# Designing a minibinder against adenylyl-sulfate kinase

The target is adenylyl-sulfate kinase from Actinomycetes.

Target sequence: MTQKPVLVVLGGLPGSGKTTLARELARATRAVHVRIDTLEQAIVQSSLAVPDAAEAGYAAGARVALDNLRLGLPVVADCVNPVRASQEGWRGVADEAGVRIVEVHVVCSDPVEHRRRVEERVADIPGHRQPTWSDVASRSLDAWPEATVVDTAGRSPAALADEVRALVG

Starting minibinder: MYSEEELRERAEEAKERAEELKEEYPDLYREVLRRFGGPFIFAFLFYKIEEALDHPEEFEDYDKLREQLSHRLLILEEILDEVEAKA

All structures and outcomes here are computed, so statements about binding describe predicted interface quality and have not been tested by experiment.

## Helix 3 and its surroundings

Q: Binder Phe44, on helix 3, rests against target Glu55, Val83, Ala85 and Ser86. What does Phe44Tyr do?

A: It gives a predicted loss, so the starting design remains the current lead. The binder shifts, and Tyr44 meets target Ala54, Glu55, Tyr58 and Pro82. Some new contacts form, but binder Arg30 loses its salt bridge to target Asp95, and binder Gly37 its backbone hydrogen bond to target Arg63. The added hydroxyl may not fit the original arrangement.

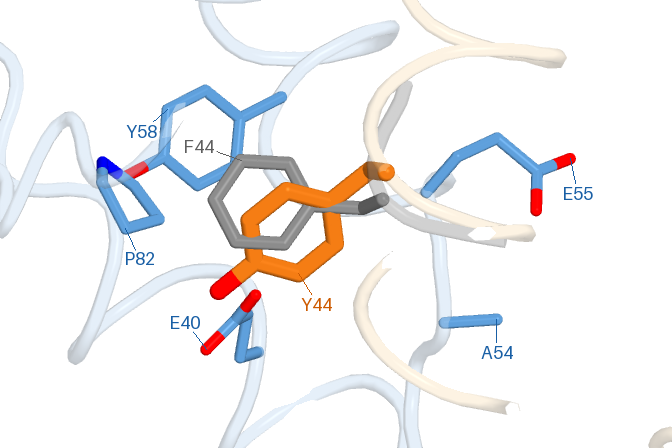
Phe44Tyr with the old binder laid onto the new pose, showing the old side chain in gray, the new in orange, and target Ala54, Glu55, Tyr58 and Pro82 in blue. Dashes in these pictures mark polar contacts in a single prediction; only those that persist from model to model count as bonds in the text.

Q: On binder helix 3, Ala43 touches target Ala85, while Glu51 has no lasting target contact. How does Ala43His/Glu51Lys fare?

A: The pair is predicted to be beneficial, and this design becomes the current lead. His43 reaches target Glu88 as well as Ala85, while Lys51 finds no partner. The larger side chain at 43 plausibly covers more surface, though the charge reversal could also help near acidic target residues. Neither is tested alone.

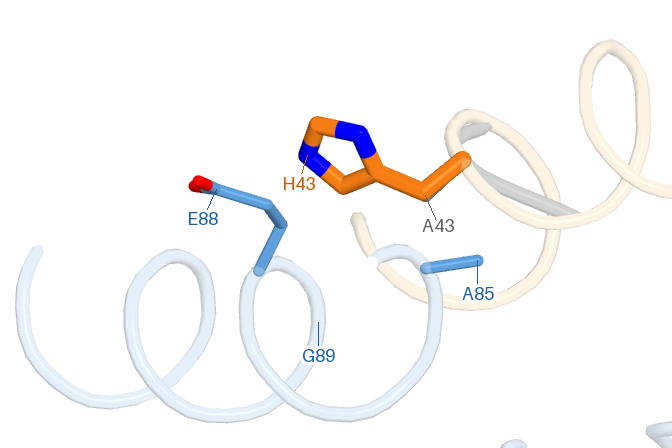
Ala43His beside target Ala85, Glu88 and Gly89.

Q: Binder Arg30, on helix 2, pairs with target Asp95. Binder Phe40, on helix 3, nestles among target Tyr58, Ala59, Ala62, Ser86, Gly89, Trp90 and Val93. What follows from Arg30Val/Phe40Tyr?

A: A large predicted loss follows, and the binder cannot be placed reliably. Valine cannot form the salt bridge, and tyrosine may crowd the mostly nonpolar pocket. Either could be responsible.

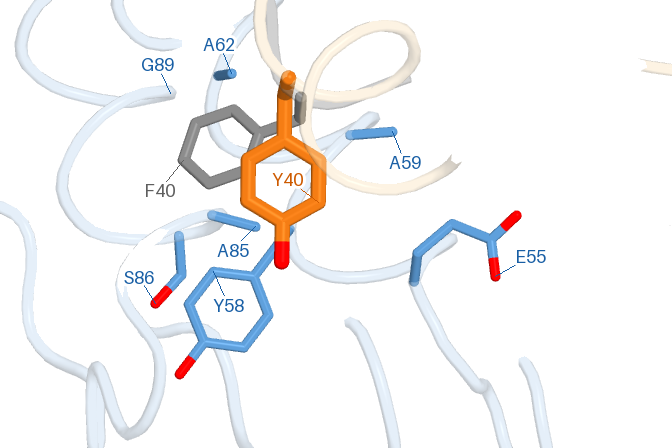
Phe40Tyr with target Tyr58, Ala59, Ala62, Ser86 and Gly89.

Q: Binder Gln68, on helix 4, makes no consistent contact with the target. What is the effect of Gln68Arg?

A: It is predicted to be neutral and is not kept. Arg68 also leaves the target untouched, which probably explains the result.

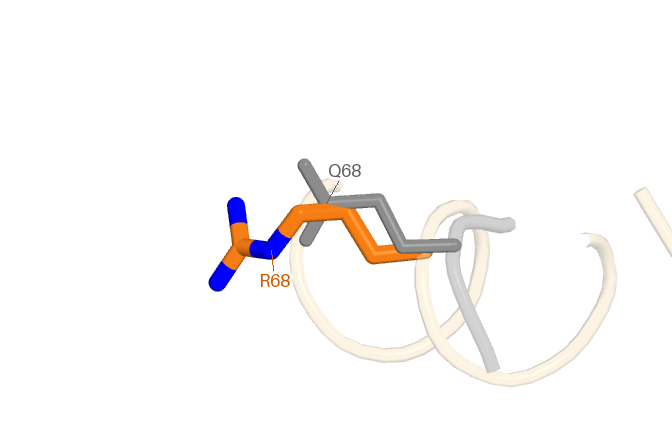
Gln68Arg, with no target residue near enough to draw.

Q: With binder Arg30 bridging to target Asp95, and binder Phe40 in the pocket by target Tyr58 and Trp90, what does Arg30Lys/Phe40Trp do?

A: It is predicted to destabilize the complex greatly, and no trustworthy binding arrangement emerges. Tryptophan may be too bulky, and lysine keeps the charge but has less reach than arginine. Their effects cannot be separated.

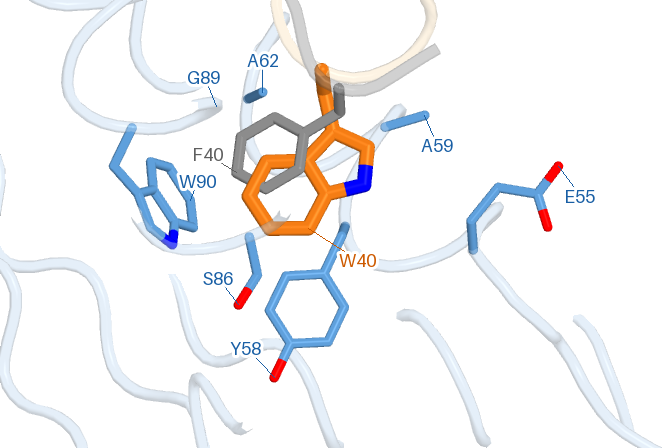
Phe40Trp with target Tyr58, Ala59, Ala62, Gly89 and Trp90.

Q: What happens when Phe40His alone replaces the binder's ring in that pocket?

A: The substitution is predicted to be neutral, and the current lead keeps Phe40. His40 loses target Ala59 and Val93 but hydrogen-bonds to the backbone of Ser86 and Trp90, while binder Phe44 gains target Tyr58. These additions may offset the lost nonpolar contact.

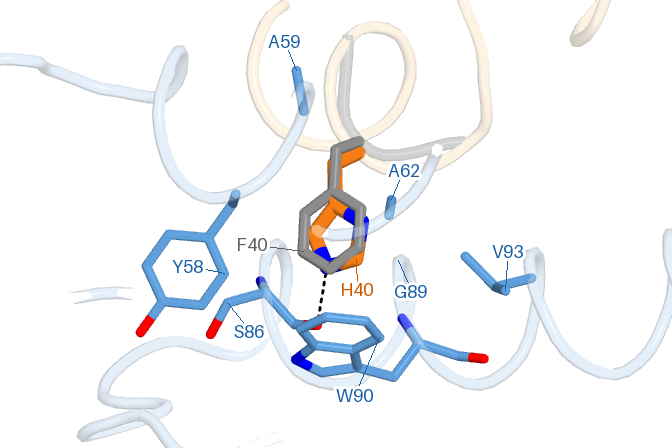
Phe40His among target Tyr58, Ala59, Ser86, Trp90 and Val93.

## The middle of helix 3

Q: Binder Phe44 spans target Glu55, Val83, Ala85 and Ser86. How does Phe44Asp compare?

A: It is predicted to be deleterious. Asp44 touches only target Glu55, bringing two negative charges together. Repulsion and the missing ring surface probably both contribute.

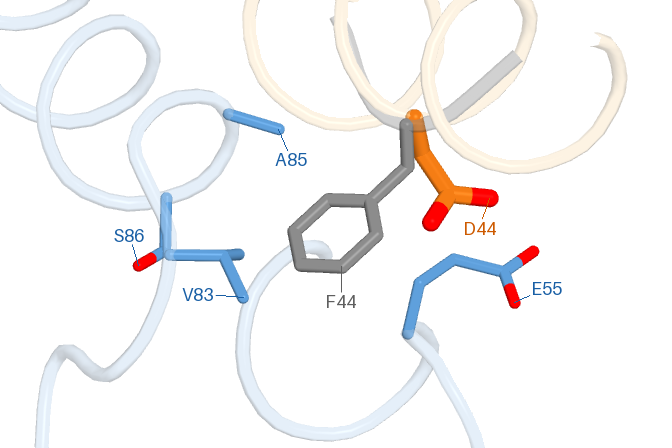
Phe44Asp beside target Glu55, Val83, Ala85 and Ser86.

Q: Binder Phe40 fills the pocket by target Trp90, and binder Phe44 covers the patch by target Val83. What does Phe40Tyr/Phe44Tyr bring?

A: It brings a large predicted loss. Tyr40 loses target Ala62, Gly89, Trp90 and Val93, Tyr44 retains only target Glu55, and binder Lys48 loses its salt bridge to that glutamate. Phe44Tyr alone costs less in the starting design, suggesting that a hydroxyl at 40 adds to the damage.

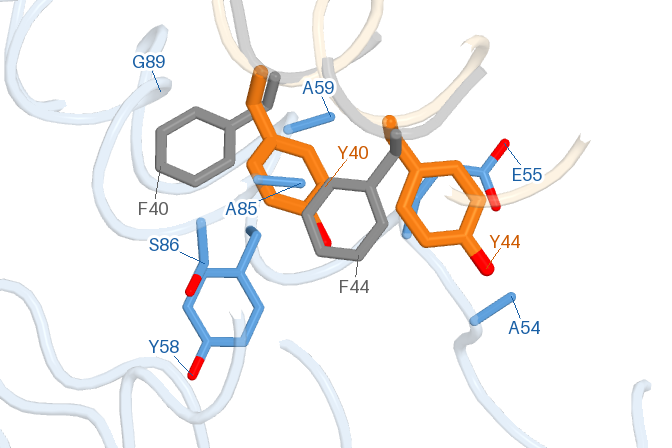
Phe40Tyr/Phe44Tyr with target Glu55, Tyr58, Ala59 and Ser86.

Q: Binder Pro39 lies against target Gly89, Gly92 and Val93, and binder Ile41 against target Ala59. What about Pro39Asn/Ile41His?

A: This design is predicted to be strongly deleterious. Asn39 loses target Val93 but hydrogen-bonds to the backbone of Gly92, His41 adds target Glu55, and binder His43 gains a hydrogen bond to target Glu88. The contacts do not readily explain so large a loss, though burying polar groups may cost more than the new bonds repay.

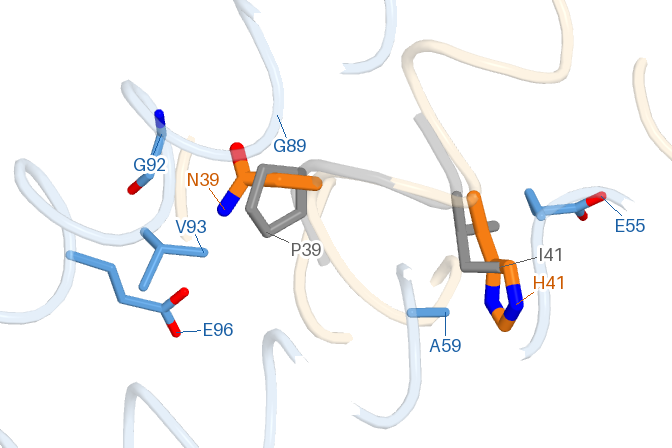
Pro39Asn/Ile41His with target Glu55, Ala59, Gly89, Gly92 and Val93.

## Around target Glu55

Q: Binder Phe44 covers target Glu55, Val83, Ala85 and Ser86, and binder Lys48, a helical turn along, forms a salt bridge with that Glu55. How does Phe44Ile/Lys48Leu fare?

A: The predicted loss is large. Ile44 reaches only target Glu55, Leu48 just grazes it, and binder Pro39 loses target Gly89. A short branched chain probably cannot replace the flat ring, although the substitution at 48 may share the blame.

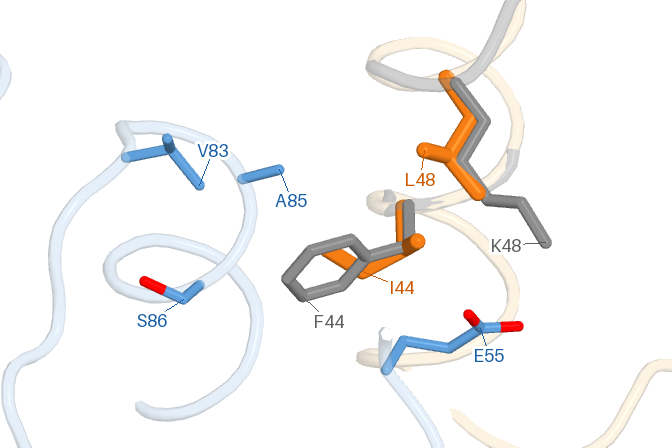
Phe44Ile/Lys48Leu beside target Glu55, Val83, Ala85 and Ser86.

Q: What if only the binder's salt-bridge partner for target Glu55 changes, through Lys48Tyr?

A: This is predicted to stabilize the complex, and the design becomes the current lead. Tyr48 only brushes target Ala54 and Glu55, but binder Arg72, on helix 4, now forms a salt bridge with Glu55. The gain may therefore be indirect, with the ring favoring a better arrangement around the glutamate.

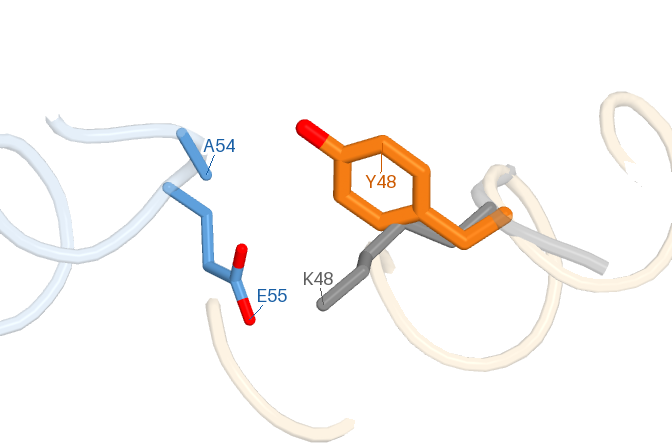
Lys48Tyr beside target Ala54 and Glu55.

## The other helices and the helix 3 face

Q: Neither binder Leu74, on helix 4, nor binder Ala87, at the chain's end, holds a target contact. What does Leu74Lys/Ala87Ile change?

A: There is no appreciable predicted change, and the pair is not carried forward. Both new residues also stay off the target.

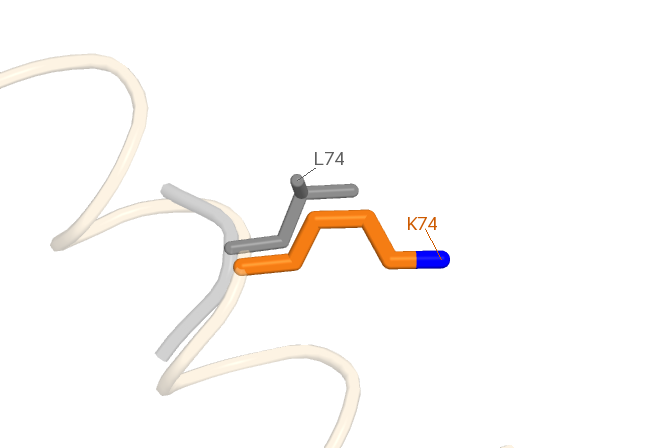
Leu74Lys, with no target residue within drawing range.

Q: Binder Arg30 leans on target Asp95 and pairs with its charge, while binder Phe44 covers the patch by target Val83. What comes of Arg30Thr/Phe44Trp?

A: The complex is predicted to be greatly destabilized. Trp44 keeps the old ring's contacts and adds target Tyr58, and binder His43 hydrogen-bonds to target Glu88. However, Thr30 merely skims target Glu96, and the salt bridges from binder positions 30 and 72 both disappear. Their loss may outweigh the added contacts, but neither substitution is isolated.

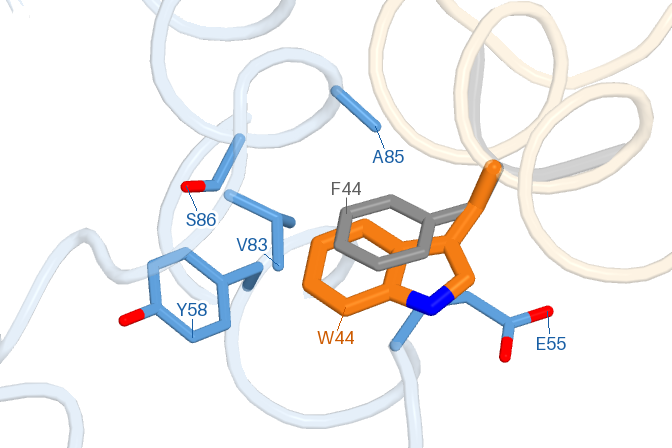
Phe44Trp with target Glu55, Tyr58, Val83, Ala85 and Ser86.

Q: Binder Ile75, on helix 4, has no regular partner on the target. How does Ile75Lys do?

A: It is predicted to be neutral, leaving the current lead in place. Lys75 finds no partner either, so its charge seems to add nothing.

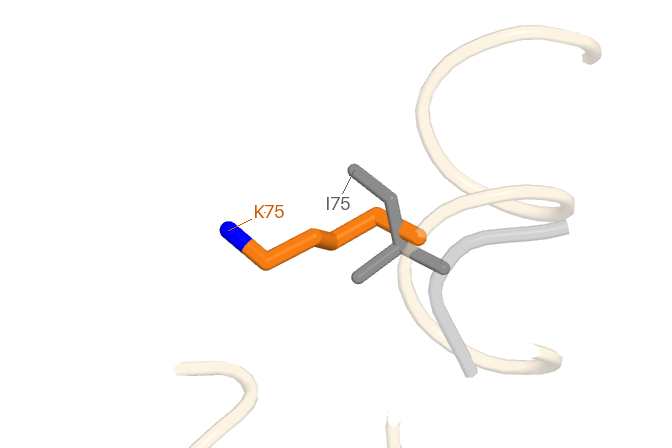
Ile75Lys, with no target residue close enough to show.

Q: Binder Arg10, on helix 1, and Gln68, on helix 4, both lack persistent target contacts. What does Arg10Lys/Gln68Arg do?

A: Neither gain nor loss is predicted, and the pair is dropped. The new side chains likewise remain outside the interface.

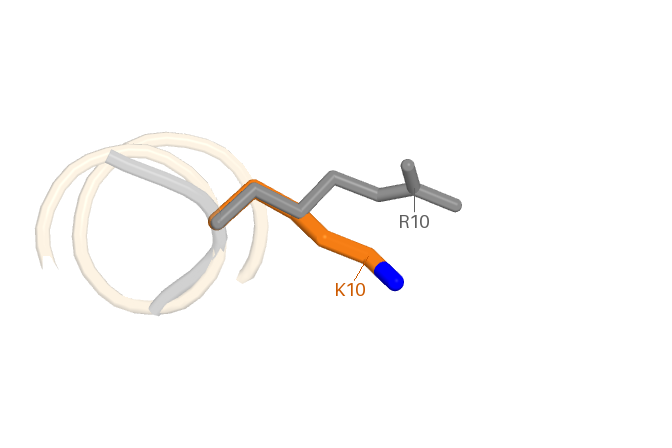
Arg10Lys, with no target residue near enough to appear.

Q: Binder Tyr48 sits lightly against target Ala54 and Glu55. What is the effect of Tyr48Met?

A: It gives a predicted loss, so Tyr48 stays. Met48 holds no lasting target contact. Since both residues are uncharged, tyrosine's advantage probably involves its shape or hydroxyl, although its faint contacts leave the reason uncertain.

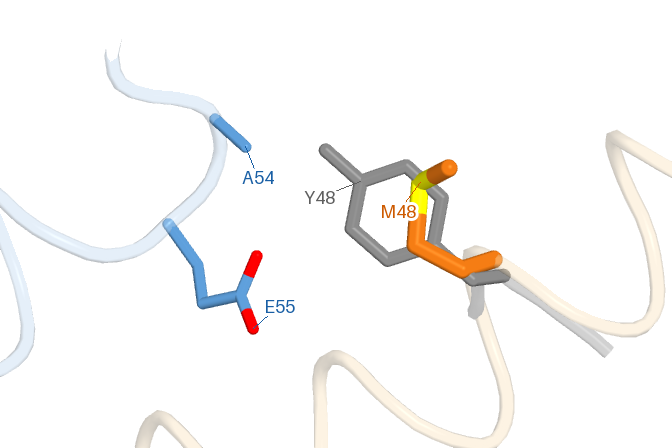
Tyr48Met beside target Ala54 and Glu55.

Q: Binder His43 touches target Ala85 and Glu88, and binder Phe44 touches target Glu55, Val83, Ala85 and Ser86. How does His43Asn/Phe44Leu fare?

A: It is predicted to be highly deleterious, and the binder's position becomes uncertain. Replacing two adjacent rings with smaller side chains may remove too much contact surface, though the share of each is unknown.

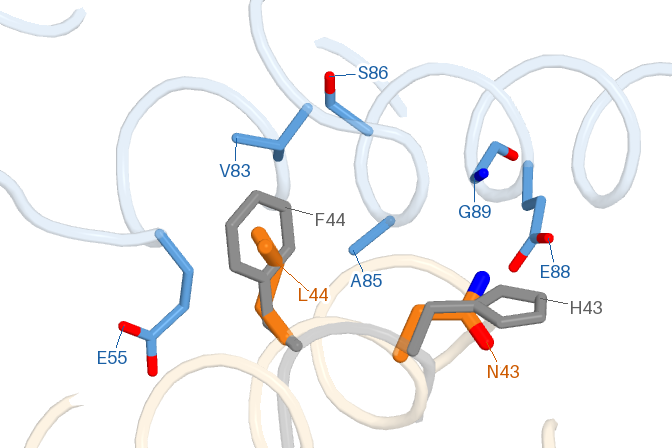
His43Asn/Phe44Leu with target Glu55, Val83, Ala85, Ser86 and Glu88.

## The whole interface

The best design carries Ala43His/Lys48Tyr/Glu51Lys. It shows a large predicted gain over the start, and its interface is modelled with confidence.

Final sequence: MYSEEELRERAEEAKERAEELKEEYPDLYREVLRRFGGPFIFHFLFYYIEKALDHPEEFEDYDKLREQLSHRLLILEEILDEVEAKA

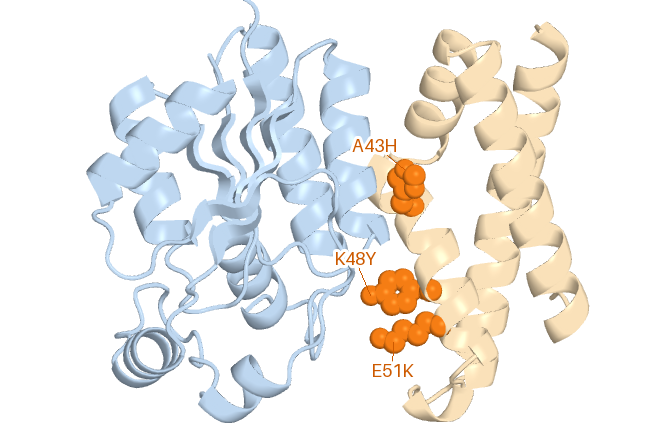
The final complex, with the target in pale blue, the binder in pale orange and side chains that differ from the start as orange spheres.

The predictions favor a binder whose helix 3 presents a closely fitting, largely nonpolar face. Position 40 suits a compact ring, phenylalanine or histidine, in the pocket by target Tyr58 and Trp90. Position 44 does best with phenylalanine, over target Val83, Ala85 and Ser86. Binder Pro39, Ile41 and the unvaried Tyr47 extend this face, His43 is favored together with Lys51, and tyrosine is preferred to lysine or methionine at 48.

Around that face, the favored design keeps salt bridges from binder Arg30 to target Asp95 and from binder Arg72 to target Glu55, plus the backbone hydrogen bond from binder Gly37 to target Arg63.

The predictions argue against tyrosine or aspartate at binder position 44. On the evidence of paired substitutions only, they also discourage larger rings at 40, aliphatic residues or tryptophan at 44, polar residues at 39 and 41, and replacing Arg30. The substitutions tried at binder positions 10, 68, 74, 75 and 87 make little predicted difference.